Q: What is the target?

A: A LysR-family helix-turn-helix regulatory protein from a Paenibacillus, possibly just one domain of it. The site is mostly helical, with an adjoining loop.

Q: The binder is a nanobody, and both chains are numbered sequentially, without an antibody scheme.

Target: MEHRLLEYFLAVCEELHFTKAAEKLGISQPTLSQQIRLLENRVGSPLFQRIGKKVYVTEAGEILLKHSRNMFHELDQAQAAINEIQGMQRGRLRIGFCSG

Starting nanobody: EVQLVESGGGLVQPGGSLRLSCTASGMSGLILAMGWYRQAPGNQRELAATIHLFGDTEYADSVKGRFTISRDKNTVYLQMNSLKPEDTAVYYCHLLIYSSRRGQQAYWGQGTQVTVSS

A model of the two together, with the target as the first chain:
């Protein structure tokens, strides 16, 4: 499963609006819709439902969302830990120790 | 506060080359994607190139084989070769980040002008 499809999925889950999600992602709404359909075909279930003008996340979508957030969270933590080893300004520890 | 500092734009003759760069600072989280989007007068902003978390890339058909995107930590580069007048546009840096606190957030640069004319 391509991580890019999960980036798109997360954007739609957060915006609950395909046009707004597409704008955030910098792609066209038709392209986003096609990529979401591709993801739905790969997981074997609809992840969104449109009722009237509103977009809702399906039960399968809620399951995928929970696990996708956990995956991105773990990657974020791993990157932050690696950055601290390398002394990068982002992730530099700021503590109120007075040791010197 | 997230800042995107773009550079490398300018005026160039057809067939020439430019290298854009964009450095992101002041953010916390995982960079999911960095890319370049362009907007010519009277047109909608469109993708030129994007590089994603694990290095996979995406190019507009109109720039494939001529443009190369790459990323080094917080800096994204766009090498633009064999430039054509049709490439004339304002090029915007795009940053997509994820953090547990804010979720997925997108940021856009101020844009840098690329002009290809004789």
């Amino acid at each position: 499963m391509e991580h890019r499809l999960l980036e798109y999925f997360l954007a739609v889950c957060e915006e609950l609006h395909f046009t707004k999600a597409a704008e955030k992602l910098g792609i066209s709404q038709p392209t986003l819709s096609q990529q979401i359909r591709l993801l739905e075909n790969r997981v074997g279930s609809p992840l969104f439902q449109r009722i009237g003008k509103k977009v809702y996340v399906t039960e399968a979508g809620e399951i995928l969302l929970k696990h996708s957030r956990n995956m991105f969270h773990e990657l974020d933590q791993a990157q932050a830990a690696i950055n601290e080893i390398q002394g990068m300004q982002r992730g530099r520890l700021r503590i109120g120790f007075c040791s010197g | 506060e997230v800042q995107l500092v773009e550079s490398g734009g300018g005026l160039v003759q057809p067939g020439g080359s430019l290298r854009l760069s964009c450095t992101a600072s002041g953010m916390s989280g995982l960079i999911l994607a960095m890319g370049w989007y362009r907007q010519a007068p009277g047109n909608q902003r469109e993708l030129a190139a994007t590089i994603h978390l694990f290095g996979d890339t995406e190019y507009a058909d109109s720039v494939k084989g001529r443009f190369t995107i790459s990323r080094d930590k917080n800096t994204v580069y766009l090498q633009m070769n064999s430039l054509k007048p049709e490439d004339t546009a304002v090029y915007y840096c795009h940053l997509l980040i994820y953090s547990s606190r804010r979720g997925q957030q997108a940021y856009w640069g101020q844009g840098t002008q690329v002009t290809v004319s004789s």

How do they meet?

A: CDR1 lies against target E7, F72, L75 and D76, and CDR2 near H3 and R4. CDR3 reaches L10, K24 and H73, while the framework touches G26. All structures and binding effects here are computed, with no experiment behind them.

Q: Binder G103, in CDR3, only grazes target E14. What does G103L do?

A: It underperforms the starting sequence in silico and is dropped. Leucine rests against target E14, L65 and R69, while binder Q104 loses its hydrogen bond to the target's A11 backbone. The added packing may come at a cost to the loop's fit.

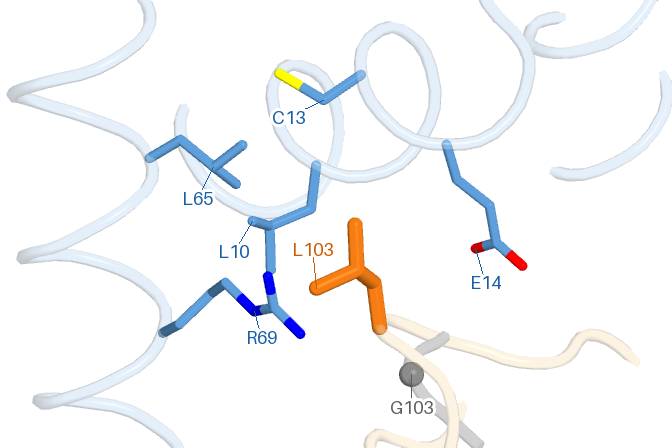
G103L beside target E14, L65 and R69, with the old side chain gray, the new one orange and target residues blue. Dashes in these pictures mark polar contacts in a single prediction; the text follows the consensus of the predictions, so the two can differ.

Q: Also in CDR3, Y98 sits on target L10 and F72, and S100 hydrogen-bonds to target H73. What about Y98F+S100F?

A: Predicted affinity increases, making this the parent sequence. F98 contacts target L10, R69, F72 and H73. F100 lies against R69 and H73, and its backbone hydrogen-bonds to R69. The rings probably cover this patch better, though the pair leaves the credit undivided. Binder Q104 again loses its bond to A11, so that loss alone cannot explain the previous result.

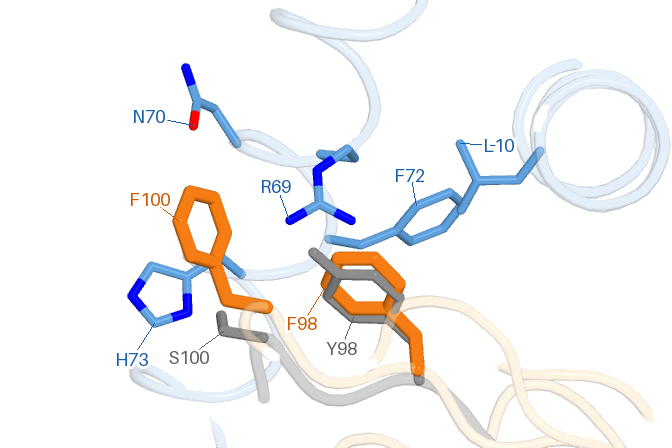
Y98F+S100F near target L10, R69, F72 and H73.

Q: CDR3's L96 now touches target E7 and K24, with F98 on the patch just described. How does L96E+F98L fare?

A: It falls far behind in the prediction, with no reliable binding geometry. A carboxylate near target E7 and the loss of the ring are both plausible causes.

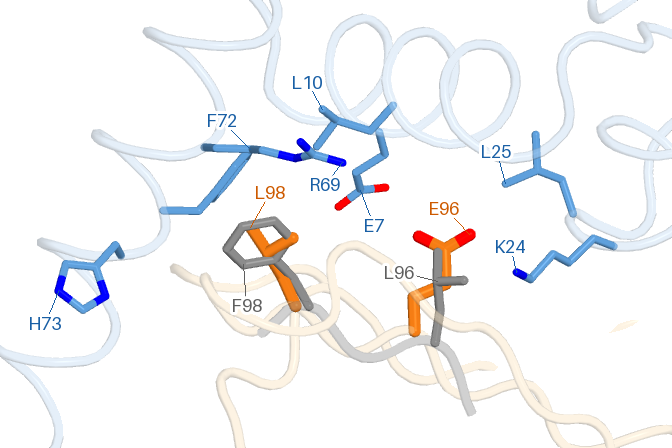
L96E+F98L amid target E7, L10, K24 and F72.

Q: What if F98S alone replaces the ring lying on target L10, R69, F72 and H73?

A: Predicted binding is greatly reduced, and the nanobody cannot be placed with confidence. Small, polar serine presumably leaves that surface uncovered.

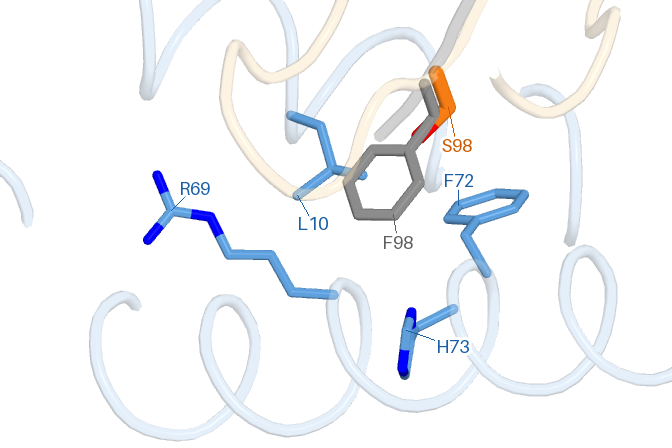
F98S facing target L10, R69, F72 and H73.

Q: In CDR1, L32 nestles against target E7 and F72. What happens with L32W?

A: Predicted affinity drops sharply. No dependable pose emerges, perhaps because tryptophan is too bulky for the space.

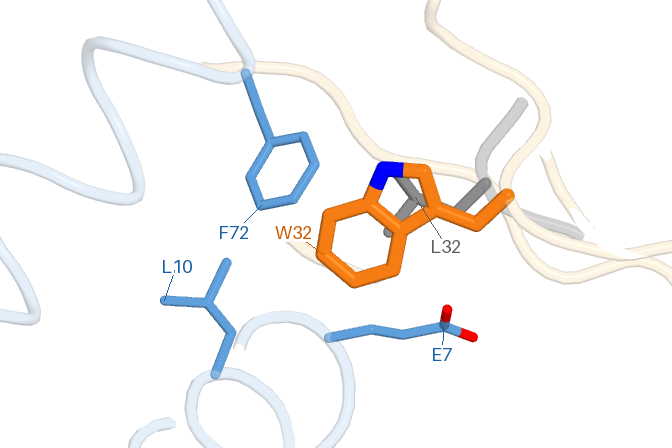
L32W beside target E7, L10 and F72.

Q: CDR1's G29 brushes target D76, and G103 skims target E14 and R69. And G29Q+G103H?

A: That mutant underperforms badly in silico. Q29 still hardly reaches D76, while H103 leans on E14. Elsewhere, binder D56 loses its salt bridge to target R4, and binder Y37 its hydrogen bond to G26. Replacing either glycine might restrict a loop and shift the nanobody.

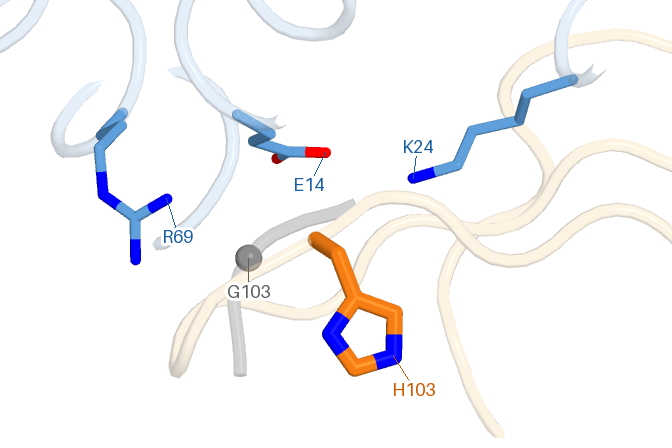
G103H, from G29Q+G103H, near target E14, K24 and R69.

Q: CDR1's L30 covers target F72, L75 and D76. CDR2's D56 hydrogen-bonds to target H3 and pairs with R4. What does L30Y+D56L give?

A: A steep decrease in predicted affinity, and no trustworthy pose. Leucine cannot keep the salt bridge and tyrosine may crowd the helix, but their effects cannot be separated.

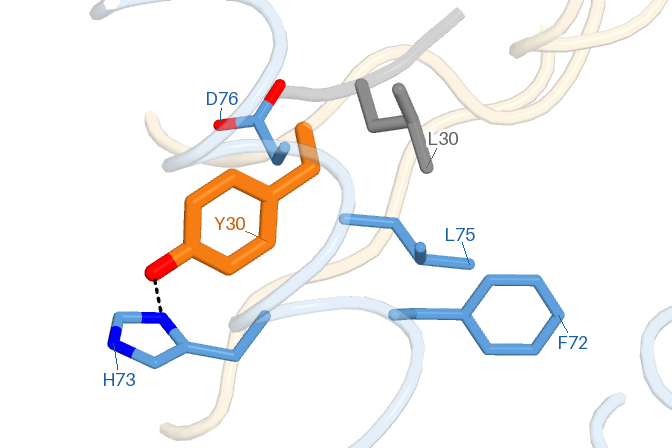
L30Y, from L30Y+D56L, by target F72, L75 and D76.

Q: F98 spans target L10, R69, F72 and H73. What if F98Y restores the hydroxyl?

A: It comes out behind in the prediction. Tyrosine keeps L10, F72 and H73, but both it and binder F100 lose contact with R69. The hydroxyl seems to disturb the loop's seating, so phenylalanine is favored at 98 in this background.

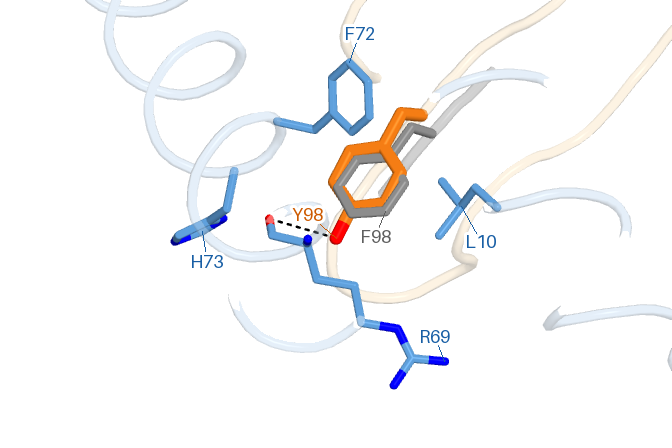
F98Y against target L10, R69, F72 and H73.

Q: L30I+F98L alters the contact with target F72, L75 and D76 along with that same ring. What is the outcome?

A: Predicted binding is much reduced, leaving the pose uncertain. Both residues stay hydrophobic, which suggests shape matters too, though either could be responsible.

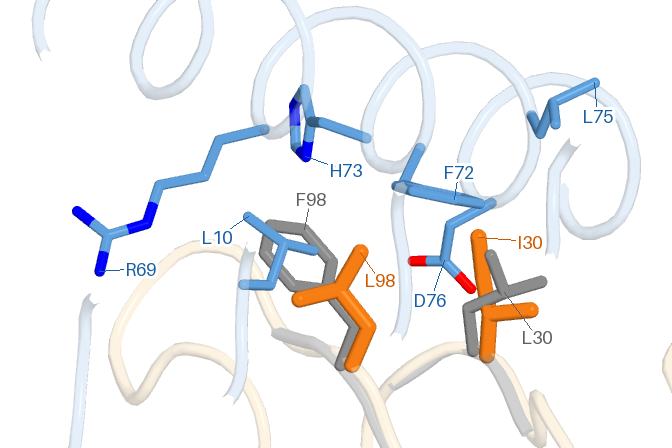
L30I+F98L near target L10, F72, L75 and D76.

Q: CDR3's Q104 lies on target L10, A11 and K24. It hydrogen-bonds to the E7 backbone and, through its own backbone, to E14 and K24. With L30 still on target F72, L75 and D76, how does L30Y+Q104Y do?

A: The prediction puts it far behind, without a credible pose. Either tyrosine might be too large, and L30Y also appears in an earlier poorly ranked pair.

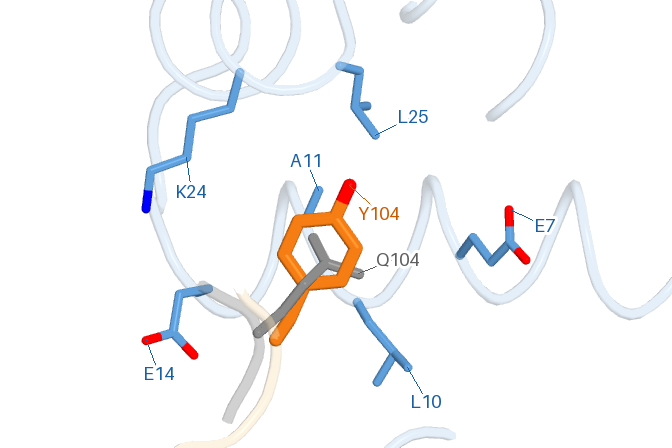
Q104Y, from L30Y+Q104Y, among target E7, L10, A11, E14 and K24.

Q: G29 is just within reach of target D76, and L96 meets target E7 and K24. What about G29D+L96I?

A: Predicted affinity decreases greatly. D29 makes little contact with D76, I96 sits on target L25 instead, and binder Q104 stops packing against K24. Like charges near D76 or poorer coverage of K24 could account for it.

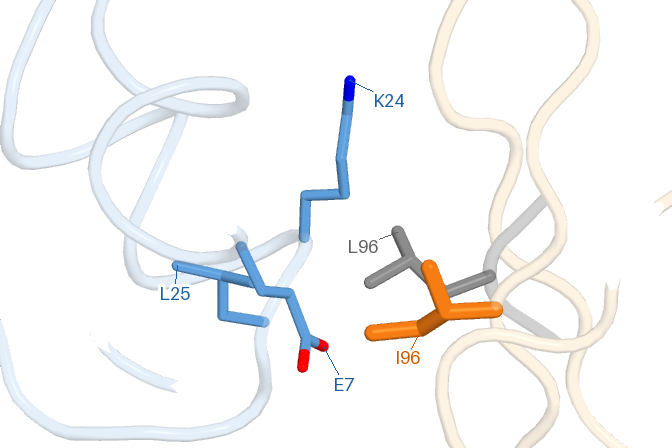
L96I, from G29D+L96I, near target E7, K24 and L25.

Q: Q104I removes the amide that bonds to the target's E7 backbone, beside L10, A11 and K24. How does it compare?

A: It outperforms the parent sequence in silico and takes its place. Isoleucine packs against target E7, L10 and K24, keeping the backbone bonds to E14 and K24. Binder L53 reaches target H3, while binder H52 and Y37 give up hydrogen bonds to E7 and L25. Nonpolar contact with L10 and lysine's hydrocarbon stem apparently outweighs the lost bonds.

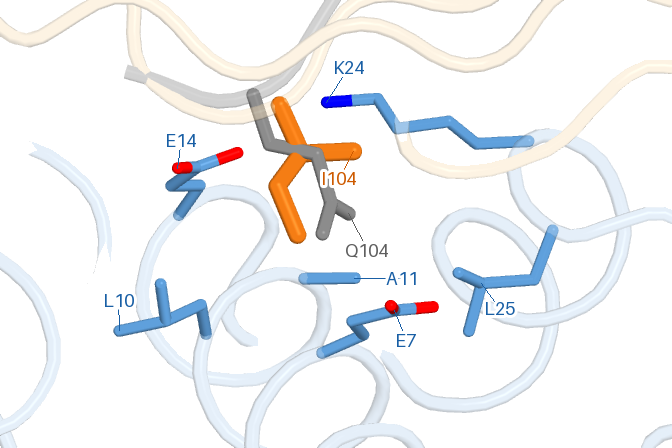
Q104I among target E7, L10, E14 and K24.

Q: In this parent sequence, F98 still touches target L10, R69, F72 and H73. What does F98I do?

A: Predicted binding is reduced. Isoleucine reaches only F72, and binder F100 loses its backbone bond to R69. A short, branched side chain probably cannot span what the flat ring does.

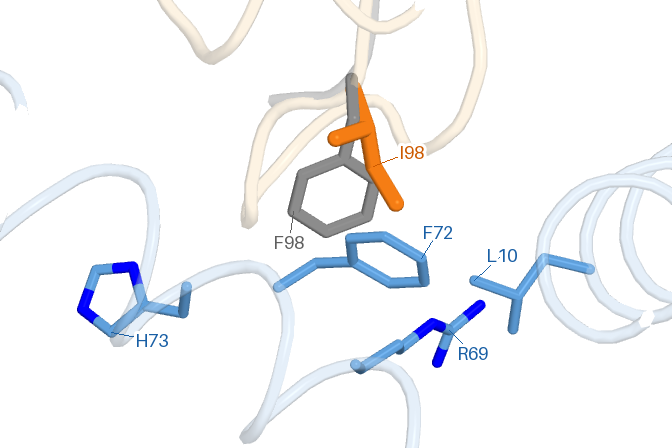
F98I facing target L10, R69, F72 and H73.

Q: F100 rests on target R69 and H73, with a backbone bond to R69. And F100K?

A: Predicted binding is essentially unchanged, and F100 stays. Lysine keeps the backbone bond and the H73 contact but not the packing on R69. The ring therefore seems dispensable here.

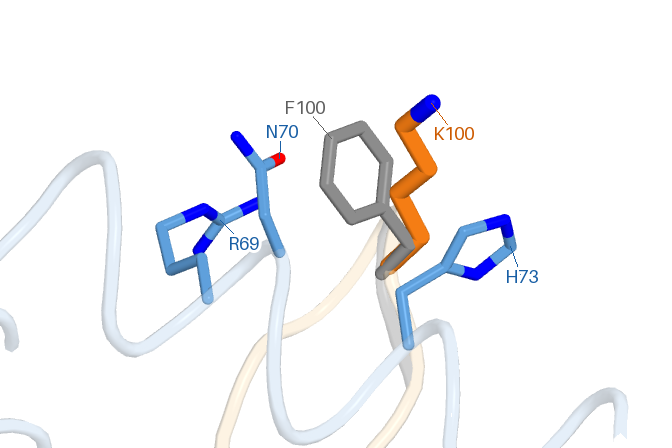
F100K beside target R69, N70 and H73.

Q: L32 adjoins target E7 and F72, and F98 shares F72 while covering L10, R69 and H73. What comes of L32I+F98L?

A: It underperforms by a wide margin in silico, with no convincing placement. Both mutations may loosen the fit around F72. Every pair containing F98L fares this way, but none isolates it.

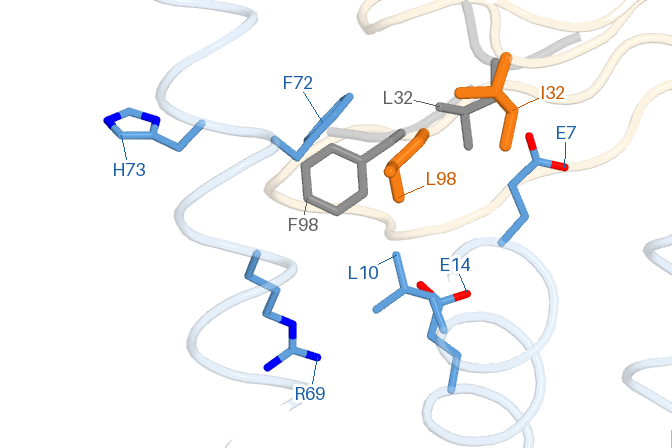
L32I+F98L around target E7, L10 and F72.

Q: A106, in CDR3, touches target K24. How does A106V fare?

A: Predicted affinity decreases. Valine still contacts K24, binder H52 and Y37 regain their bonds to target E7 and L25, and binder L53 leaves H3. These contacts do not explain the decrease.

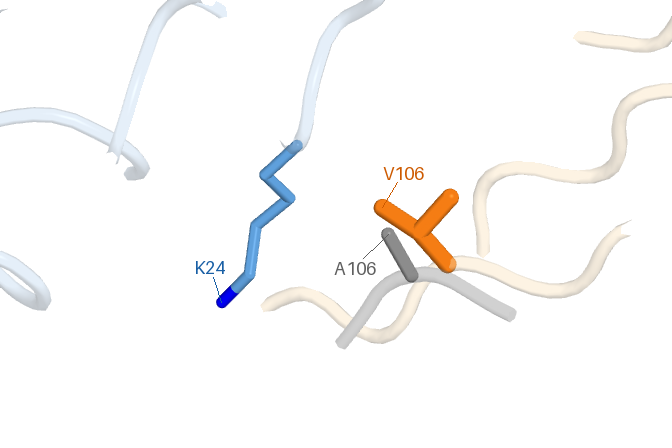
A106V next to target K24.

Q: G103 still makes only glancing contact with target E14 and R69. What does G103L do in the current parent sequence?

A: It comes out ahead in the prediction and becomes the parent sequence. Leucine again packs against target E14, L65 and R69, though binder I104 loses its E7 contact and its backbone bond to E14. The same mutation underperforms in the starting sequence, so its value appears to depend on the neighbors, now F98, F100 and I104.

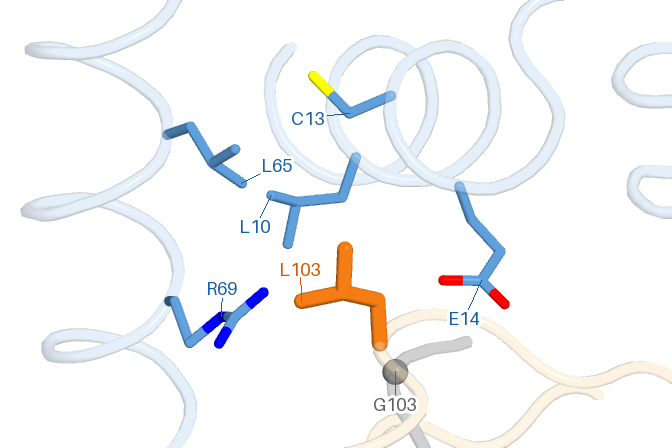
G103L beside target E14, L65 and R69.

Q: L96 now lies against target K24 and L25. What about L96F?

A: Predicted binding is sharply reduced. Phenylalanine touches target E7 and L25 but leaves K24. I96 also lacks that contact, so leucine's shape may be what suits this spot.

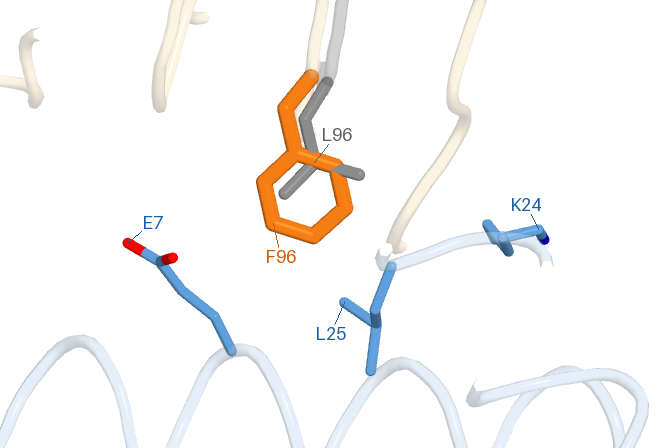
L96F among target E7, K24 and L25.

Q: Which design is best overall?

A: The one carrying Y98F+S100F+G103L+Q104I, all in CDR3. It comes out far ahead of the start in the prediction, with a confidently modelled interface.

Final nanobody: EVQLVESGGGLVQPGGSLRLSCTASGMSGLILAMGWYRQAPGNQRELAATIHLFGDTEYADSVKGRFTISRDKNTVYLQMNSLKPEDTAVYYCHLLIFSFRRLIQAYWGQGTQVTVSS

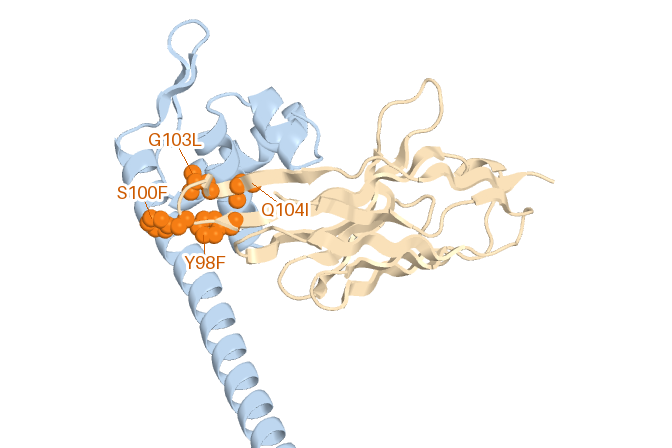
The final complex, with the target pale blue, the binder pale orange and side chains that differ from the start as orange spheres.

Q: What does this target want from a binder?

A: The predictions favor nonpolar CDR3 side chains of particular shapes. Binder position 98 prefers phenylalanine across target L10, R69, F72 and H73, over tyrosine, isoleucine or serine. Isoleucine suits 104, against target L10 and K24. Leucine at 103 covers target E14, L65 and R69, but helps only in the remodelled loop. Position 100 accepts phenylalanine or lysine.

They also favor keeping binder L96 and A106 against target K24, and L32 against E7 and F72, avoiding bulkier residues at all three. Binder D56 and E58 form salt bridges with target R4, and L30 covers L75 and D76. Keeping those and G29 is the cautious choice, although E58 is never varied and the others change only in pairs.